Interviewer: What surface does the binder cover on this putative phage metallopeptidase domain-containing protein from the Patescibacteria group?
The target sequence is: MDFEKAPDVQKLIDDVLSVLHFPHIDKNRVIAFRSHGSVARARARIWSMPRIWQLALSIKAHYVIEVISHYFDNQTVEEQTKTIIHELMHIPKSFSGALVPHKGSGGRHQVHHSLVSKLYREYTRGKNGDQGPLSYIKKLVLAKHAGQKGKR
The starting binder, a 72-residue minibinder, is: SEEAKMYDLLDEAFDADDDDELREVAKNLVKVYFGFDEDFDIEEEDEEVKEFLESYADDFLKVLRKAKKASQ

Predicted starting complex, target first:
Amino acid sequence: MDFEKAPDVQKLIDDVLSVLHFPHIDKNRVIAFRSHGSVARARARIWSMPRIWQLALSIKAHYVIEVISHYFDNQTVEEQTKTIIHELMHIPKSFSGALVPHKGSGGRHQVHHSLVSKLYREYTRGKNGDQGPLSYIKKLVLAKHAGQKGKR
Amino acid sequence: SEEAKMYDLLDEAFDADDDDELREVAKNLVKVYFGFDEDFDIEEEDEEVKEFLESYADDFLKVLRKAKKASQ
């Protein structure tokens, strides 16, 4: 089983982070790898960095996103992008090197899938020069102020 | 419509008496923005979904706070 840096996946991660709202993520500390010959039945996975290793090596927290060549490379660009969005959601707001805890339940995975799909749509909108959610809300606020002619 | 719901929520934001009420409006704006229905409860979701939606709500709240301050 071999690991190699994945510059193509790194560009995709950097692109997603440039468009979508993940303010807690330092892109320079999220590293893309590709694995070959893995027995894992996954498209990708994210690797934590335990605090003790951060101290031992005198480095800040980092995350590794590993794409599993056999499954990931056969996906469409849309599916690959959704996979990356999904992995980024595991990174906690603290950016501590830990991962957001999982709950193993079938019933609520539909909301998670729906959210990733909505984020992908937001990503495609941003790539096309459309405004993101903060700009959208700011516009609505401005429009409401412009429409307030002594309502109070 | 989605836009009508957004404007109703903005009315609630400007009428809010404290920051806790404003935070609830921000959460509701997030629900409408992502197309969740009225009975969707962010607090009952998996931690990944909850933390993500709360991050959006925190950013929307910052916008609402700034807008209320500017209107004073």
């Amino acid at each position: 089983m071999d690991f190699e840096k994945a510059p193509d996946v790194q560009k995709l991660i950097d692109d997603v982070l440039s468009v979508l709202h993940f303010p807690h993520i330092d892109k320079n500390r999220v590293i893309a790898f590709r694995s070959h010959g893995s027995v894992a039945r996954a498209r990708a996975r994210i690797w934590s960095m335990p605090r003790i290793w951060q101290l031992a090596l005198s480095i800040k927290a980092h995350y590794v996103i590993e794409v599993i060549s056999h499954y990931f490379d056969n996906q469409t660009v849309e599916e690959q992008t959704k996979t990356i969005i999904h992995e980024l959601m595991h990174i906690p707001k603290s950016f501590s090197g830990a991962l957001v805890p999982h709950k193993g339940s079938g019933g609520r995975h539909q909301v998670h899938h729906s959210l990733v799909s909505k984020l992908y749509r937001e990503y495609t909108r941003g790539k096309n020069g459309d405004q993101g959610p903060l700009s959208y809300i700011k516009k609505l606020v401005l429009a409401k102020h412009a429409g307030q002619k002594g309502k109070r | 419509s989605e836009e009508a719901k957004m404007y109703d929520l903005l009315d609630e934001a400007f009428d809010a008496d404290d920051d806790d009420e404003l935070r609830e409006v921000a959460k509701n704006l997030v629900k409408v923005y992502f197309g969740f229905d009225e009975d969707f409860d962010i607090e009952e979701e998996d931690e990944e979904v909850k933390e993500f939606l709360e991050s959006y709500a925190d950013d929307f709240l910052k916008v609402l706070r700034k807008a209320k301050k500017a209107s004073q």

Designer: It covers a largely helical surface, with hydrophobic patches around target Leu115 and Leu119 and from Pro133 to Val141. Histidines and basic residues such as Lys93, Arg108 and Lys144 border them. The binder's three helices all make contact. Structures and outcomes here are computed, not measured, and reflect how a model judges each variant's interface.

Interviewer: What happens with F34E and E48D together?

Designer: The pair is predicted to be damaging, and the model cannot place this candidate reliably. Binder Phe34, in helix 2, normally rests on target Leu115, Lys118 and Leu119, while Glu48 in helix 3 hydrogen-bonds to target His90 and His112. Burying a charge or shortening that reach could be responsible.

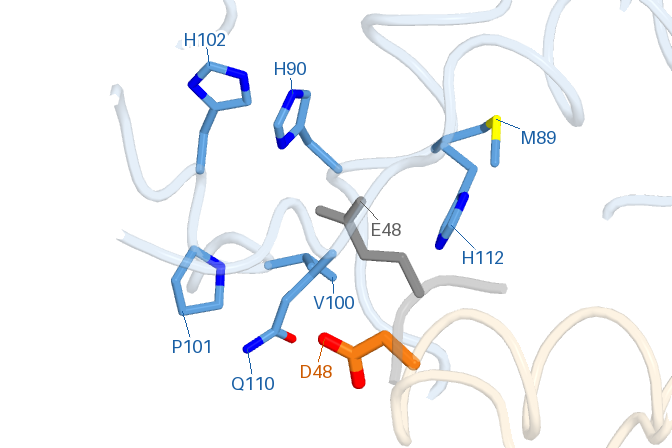
Close-up of E48D near target His90, Val100 and His112, with the old side chain gray, the new one orange and target residues blue. In every panel, a dashed line is a polar contact in that particular model; some don't hold up in repeat predictions, and the text doesn't count them.

Interviewer: And F14V with E51D?

Designer: These are predicted to be tolerated, so the starting design remains the incumbent. In helix 1, Val14 gives up the phenylalanine's contacts with target Lys144 and His145, while Asp51 in helix 3 still meets target Lys93. The ring at binder position 14 appears dispensable here.

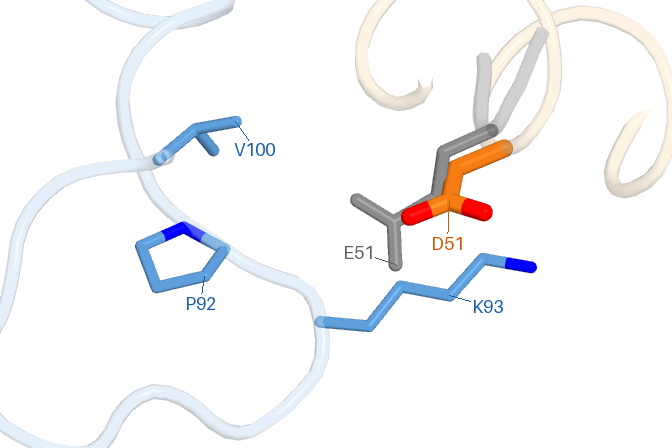
E51D beside target Pro92, Lys93 and Val100.

Interviewer: How about V49K and F60H?

Designer: That candidate comes out behind in the prediction, with no dependable binding geometry. Both positions lie in helix 3, where Val49 touches target His112 and Leu115, and Phe60 covers target Pro133, Leu134 and Ile137. Charged or polar replacements probably suit these greasy patches poorly.

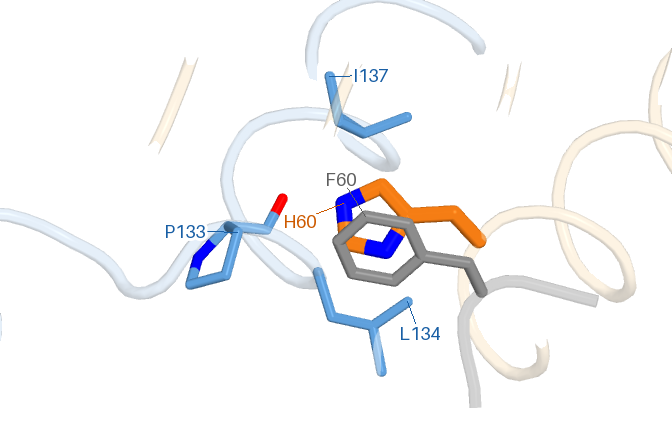
F60H with target Pro133, Leu134 and Ile137.

Interviewer: What about F34K, E47R, E48D and Y56E?

Designer: The set is predicted to be deleterious, and its placement is uncertain. Lys34 puts a positive charge where the binder meets target Lys118, and Glu56 replaces a tyrosine that hydrogen-bonds to target Glu122, so repulsion is plausible. Binder positions 47 and 48, both against target Val100, change too, so no single cause stands out.

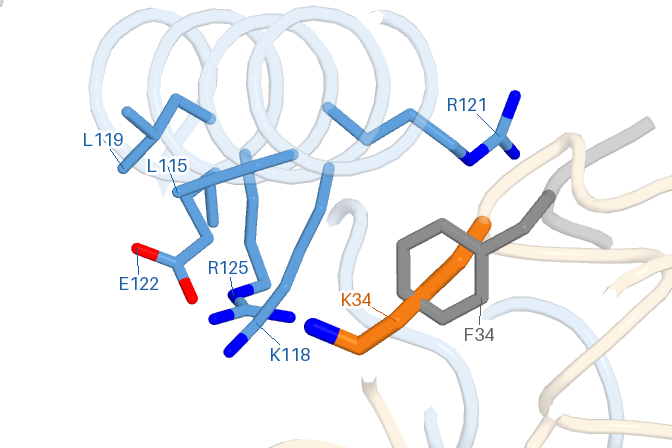
F34K among target Leu115, Lys118, Leu119 and Glu122.

Interviewer: What does D59E do alone?

Designer: It is predicted to be neutral and is not kept. The longer acid in helix 3 still lies against target His21 and Leu134 but loses the hydrogen bond to His21, which suggests that bond is not essential.

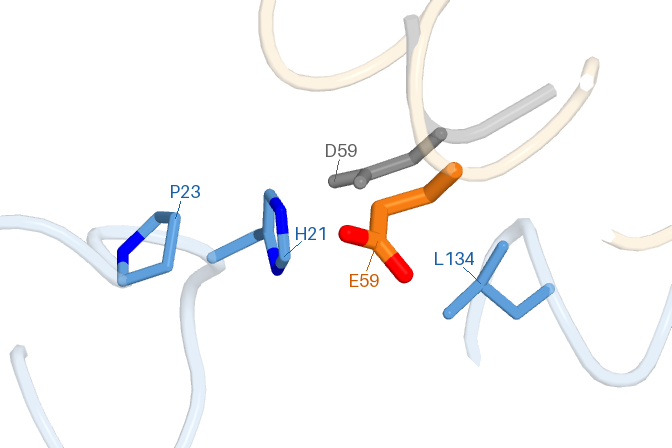
D59E near target His21, Pro23 and Leu134.

Interviewer: And D11I with A67L?

Designer: They are predicted to be harmful, leaving no convincing complex. Isoleucine cannot make the salt bridge from binder Asp11 to target Lys144, and leucine adds bulk where Ala67, late in helix 3, meets target Val141. Either could matter.

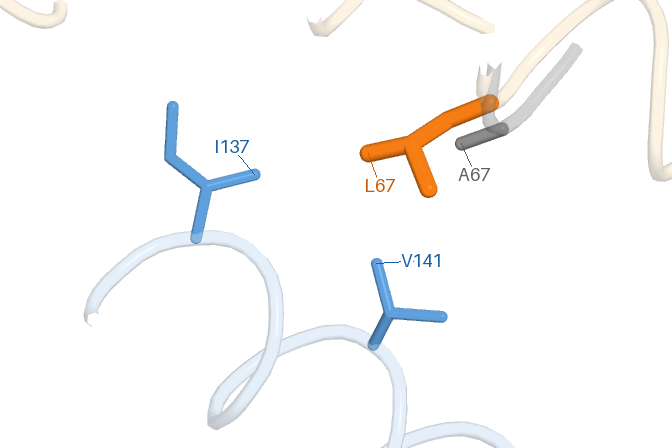
A67L next to target Ile137 and Val141.

Interviewer: How do L10N and F36W fare?

Designer: The prediction puts them behind, without settling on a bound arrangement. Binder Leu10 nestles against target Leu140, Val141 and Lys144, a poor setting for a polar amide. Phe36, in a binder loop, only grazes target Val111, but a larger ring there might also cause trouble.

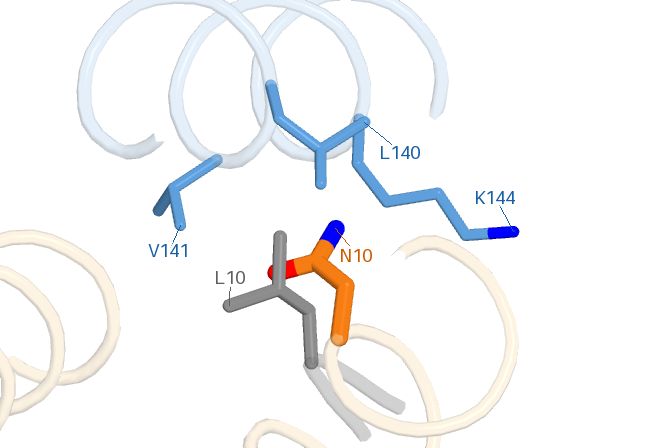
L10N facing target Leu140, Val141 and Lys144.

Interviewer: What of M6I, Y7L, Y33F and D59E?

Designer: This combination is predicted to be harmless, and the incumbent stays. In helix 1, Ile6 and Leu7 keep their predecessors' contacts, including target Leu140. Phe33 in helix 2 loses the tyrosine's hydrogen bonds to target Glu122 and Arg125 but still touches Glu122 and Pro133. Glu59 again drops its bond to target His21. Preserved packing may be enough to absorb these losses.

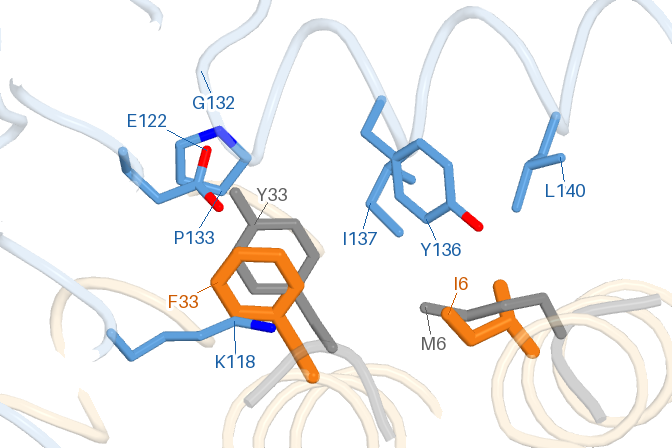
Y33F and M6I with target Glu122, Pro133, Ile137 and Leu140.

Interviewer: And D11W by itself?

Designer: It is predicted to be damaging, and the binder's position becomes uncertain. Tryptophan replaces the acid paired with target Lys144. Both hydrophobic replacements at binder position 11 appear in losing candidates, which suggests that this site prefers a negative charge.

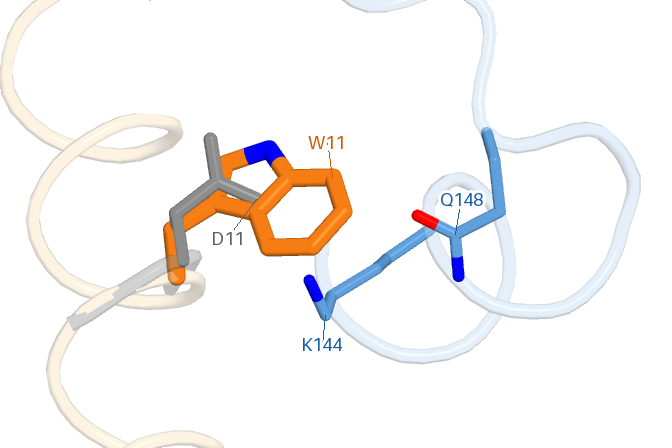
D11W beside target Lys144 and Gln148.

Interviewer: What follows from Y7L with E51Q?

Designer: This candidate comes out ahead in the prediction and becomes the incumbent. Leu7 keeps the contacts with target Leu140 and Lys144. Where Glu51 simply leans on target Lys93, Gln51 hydrogen-bonds to the backbone of Ile91 and Lys93, and binder Ser55 gains a bond to target His21. An amide can donate hydrogen bonds that a carboxylate cannot, a plausible explanation, though the substitutions are not separated.

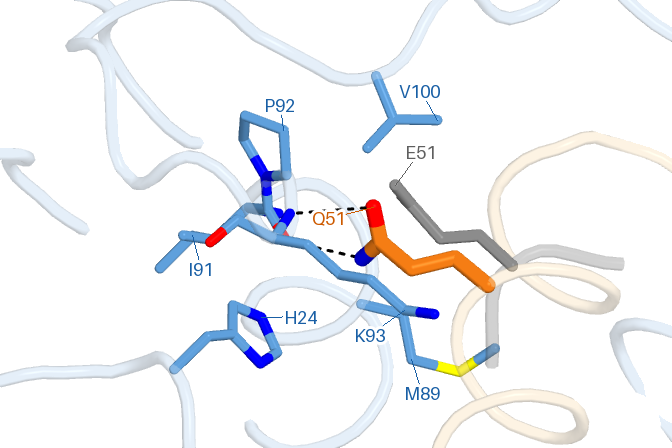
E51Q by target Ile91, Pro92 and Lys93.

Interviewer: What about L10I on that background?

Designer: It is predicted to be beneficial and is carried forward. Ile10 touches the same target residues as leucine, Leu140, Val141 and Lys144, while binder Asp11 regains packing against Lys144. The differently branched side chain may fit more snugly, but the contacts alone do not show why.

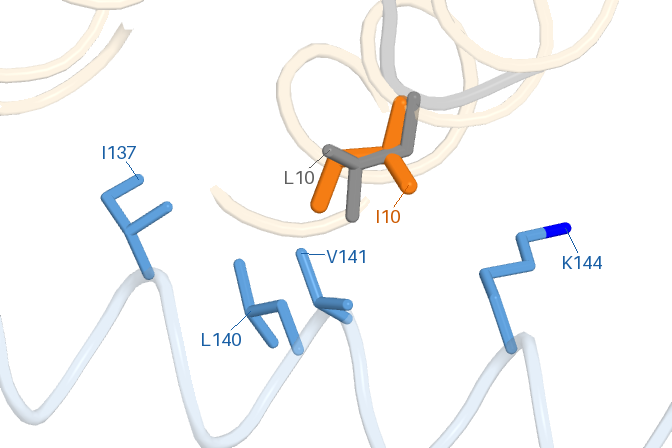
L10I against target Leu140, Val141 and Lys144.

Interviewer: And E3R, I10L, E44M and A67F together?

Designer: They come out behind in the prediction. Arg3 in helix 1 loses the glutamate's hydrogen bond to target Tyr136, and Met44 in the loop has no lasting contact. Phe67 reaches target Val141 and His145, yet the candidate still loses. Returning to Leu10 undoes the previous gain and probably contributes.

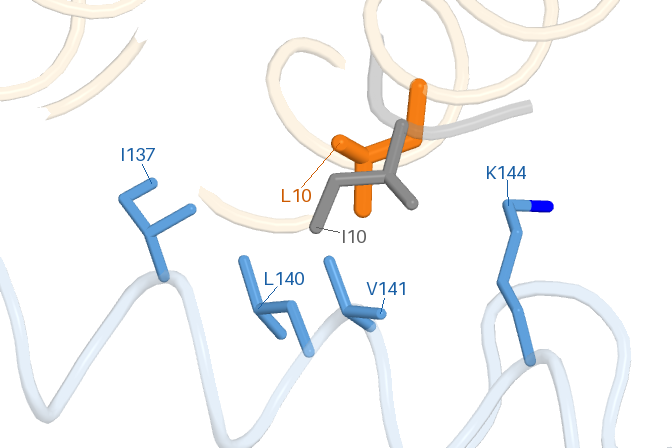
I10L with target Leu140, Val141 and Lys144.

Interviewer: How does S55A with V63M do?

Designer: That pair is predicted to be strongly deleterious. In helix 3, Ala55 loses the serine's hydrogen bond to target His21. Met63 spreads over target Leu134, Ile137, Lys138 and Val141, where valine meets Lys138. The lost bond or crowding may matter on this background, but wider contact clearly does not guarantee a better prediction.

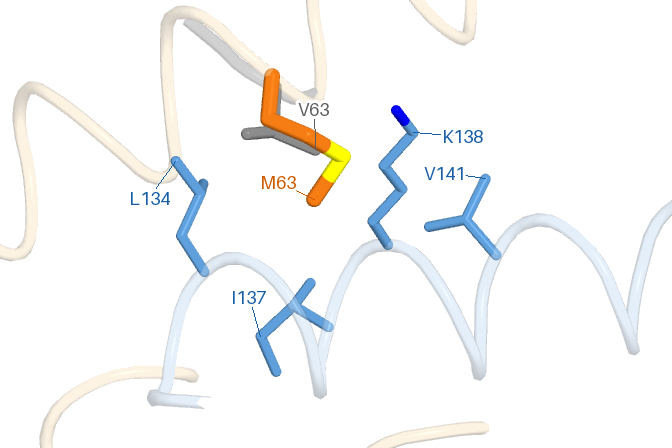
V63M among target Leu134, Ile137, Lys138 and Val141.

Interviewer: What about D46P and Q51E?

Designer: These are predicted to be harmful. In the binder loop, Pro46 gives up the aspartate's contact with target Arg108 and merely brushes Lys103. Glu51 stays beside target Pro92 and Lys93 but loses the backbone hydrogen bonds. That fits a preference for the amide, although proline could also distort the loop.

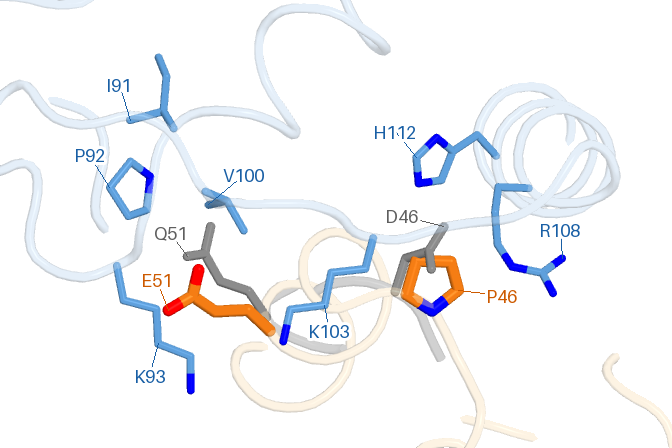
Q51E and D46P near target Ile91, Lys93, Lys103 and Arg108.

Interviewer: And F60Y alone?

Designer: The prediction has it behind the incumbent. Tyr60 keeps the ring's contacts with target Pro133, Leu134 and Ile137 and adds a hydrogen bond to the Pro133 backbone. Binder Ile10 and Leu29 now touch target Ile137, while Met6 leaves it. These shifts do not readily explain the loss.

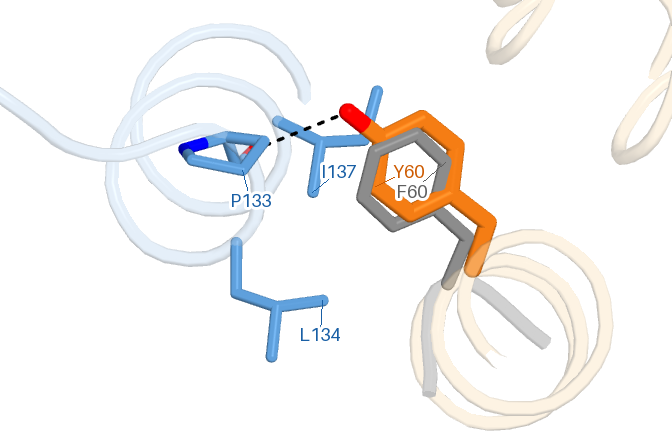
F60Y over target Pro133, Leu134 and Ile137.

Interviewer: What happens with M6N, V49N, Y56N and A70Y?

Designer: The set is predicted to be severely damaging. Asn6 hydrogen-bonds to target Tyr136 but leaves Ile137, and Asn49 keeps target Leu115 but loses Val111 and His112. Asn56 hardly reaches target His21 and Pro133, which the tyrosine covers, and Tyr70 finds no stable partner. Stripping hydrophobic surface from several binder positions at once is the likely cost.

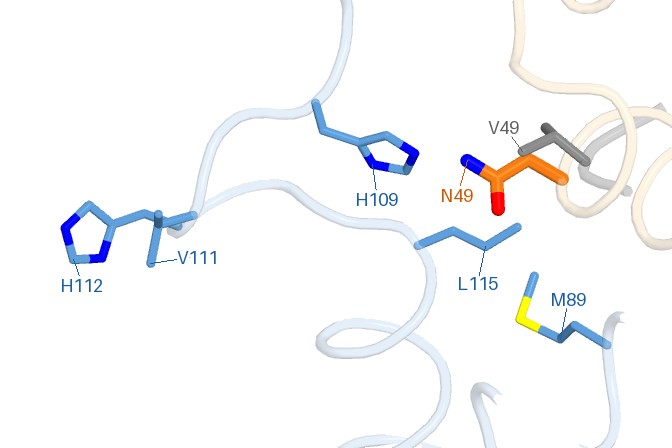
V49N near target Val111, His112 and Leu115.

Interviewer: How about M6I with F52V?

Designer: This candidate comes out far ahead in the prediction and is the new incumbent. Ile6 keeps target Tyr136 and Leu140 but leaves Ile137. In helix 3, Val52 retains target Leu115 and Leu119 while exchanging Phe22 for Met89. A smaller side chain may let the helix seat better. M6I also appears in an earlier neutral set, which hints at F52V as the driver without isolating it.

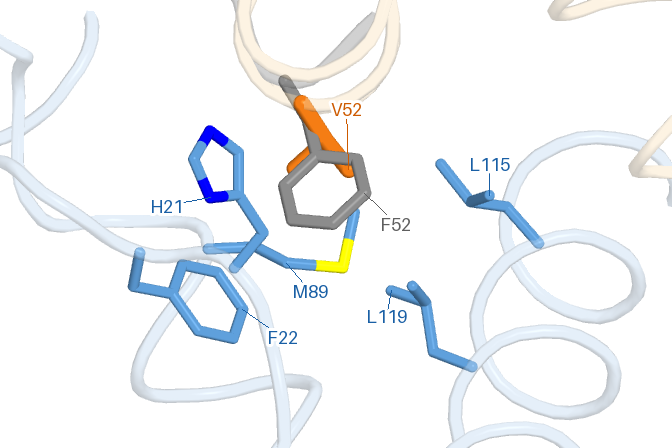
F52V with target Phe22, Met89, Leu115 and Leu119.

Interviewer: And S55A, D59E, F60Y and V63M together?

Designer: They are predicted to be advantageous, and all are kept. Ala55 retains a backbone hydrogen bond to target His21 and touches Pro23, while Glu59 loses its bond to His21 but adds target Leu134. Tyr60 bonds to the target's Pro133 backbone, and Met63 trades target Val141 for Ile137.

Earlier, S55A with V63M is predicted to be strongly deleterious, F60Y harmful and D59E neutral. The incumbent now carries Ile6 and Val52, which may reposition helix 3, or the four substitutions may need one another. These candidates cannot distinguish the two explanations.

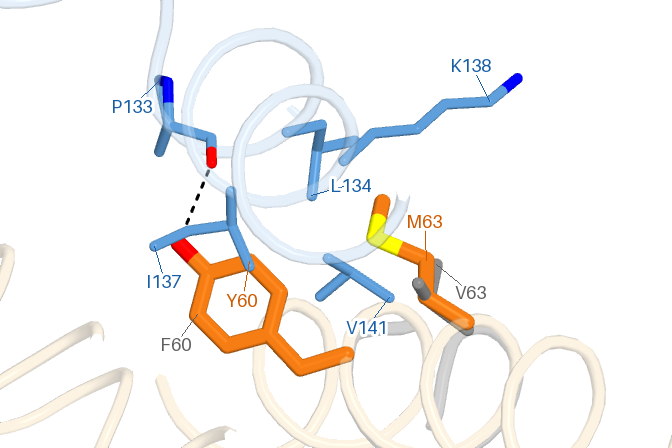
V63M and F60Y against target Pro133, Leu134, Ile137 and Lys138.

Interviewer: Which design is best overall?

Designer: That last candidate, which comes out far ahead of the start in the prediction and has a confidently modelled interface. It carries M6I, Y7L, L10I, E51Q, F52V, S55A, D59E, F60Y and V63M.
Its sequence is: SEEAKILDLIDEAFDADDDDELREVAKNLVKVYFGFDEDFDIEEEDEEVKQVLEAYADEYLKMLRKAKKASQ

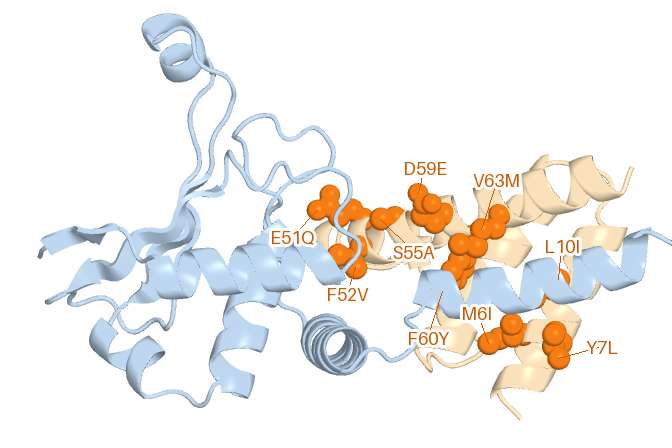
The whole final complex, with the target pale blue, the binder pale orange and side chains that differ from the start as orange spheres.

Interviewer: So what does this target want from a binder?

Designer: The predictions favor hydrophobic side chains of the proper shape on both patches. Binder positions 6, 7 and 10 cover target Leu140 and its neighbors, with isoleucine preferred to leucine at 10. Valines at binder positions 49 and 52 suit target Leu115. Aromatic rings at binder positions 33, 34, 56 and 60 gather around target Pro133.

At the edges, the predictions favor an acid at binder position 11 for target Lys144 and a glutamine at 51 for the target backbone around Ile91. Binder Glu48, bonded to target His112, seems worth keeping, although it never changes alone.

They disfavor candidates that put charges or small polar groups into the hydrophobic contacts, or bulky residues at binder position 67, though that evidence comes from combined substitutions. Ala55, Tyr60 and Met63 are favored only as a group with Glu59, in a binder that already has Ile6 and Val52, so avoid transferring them singly on the strength of an extra contact.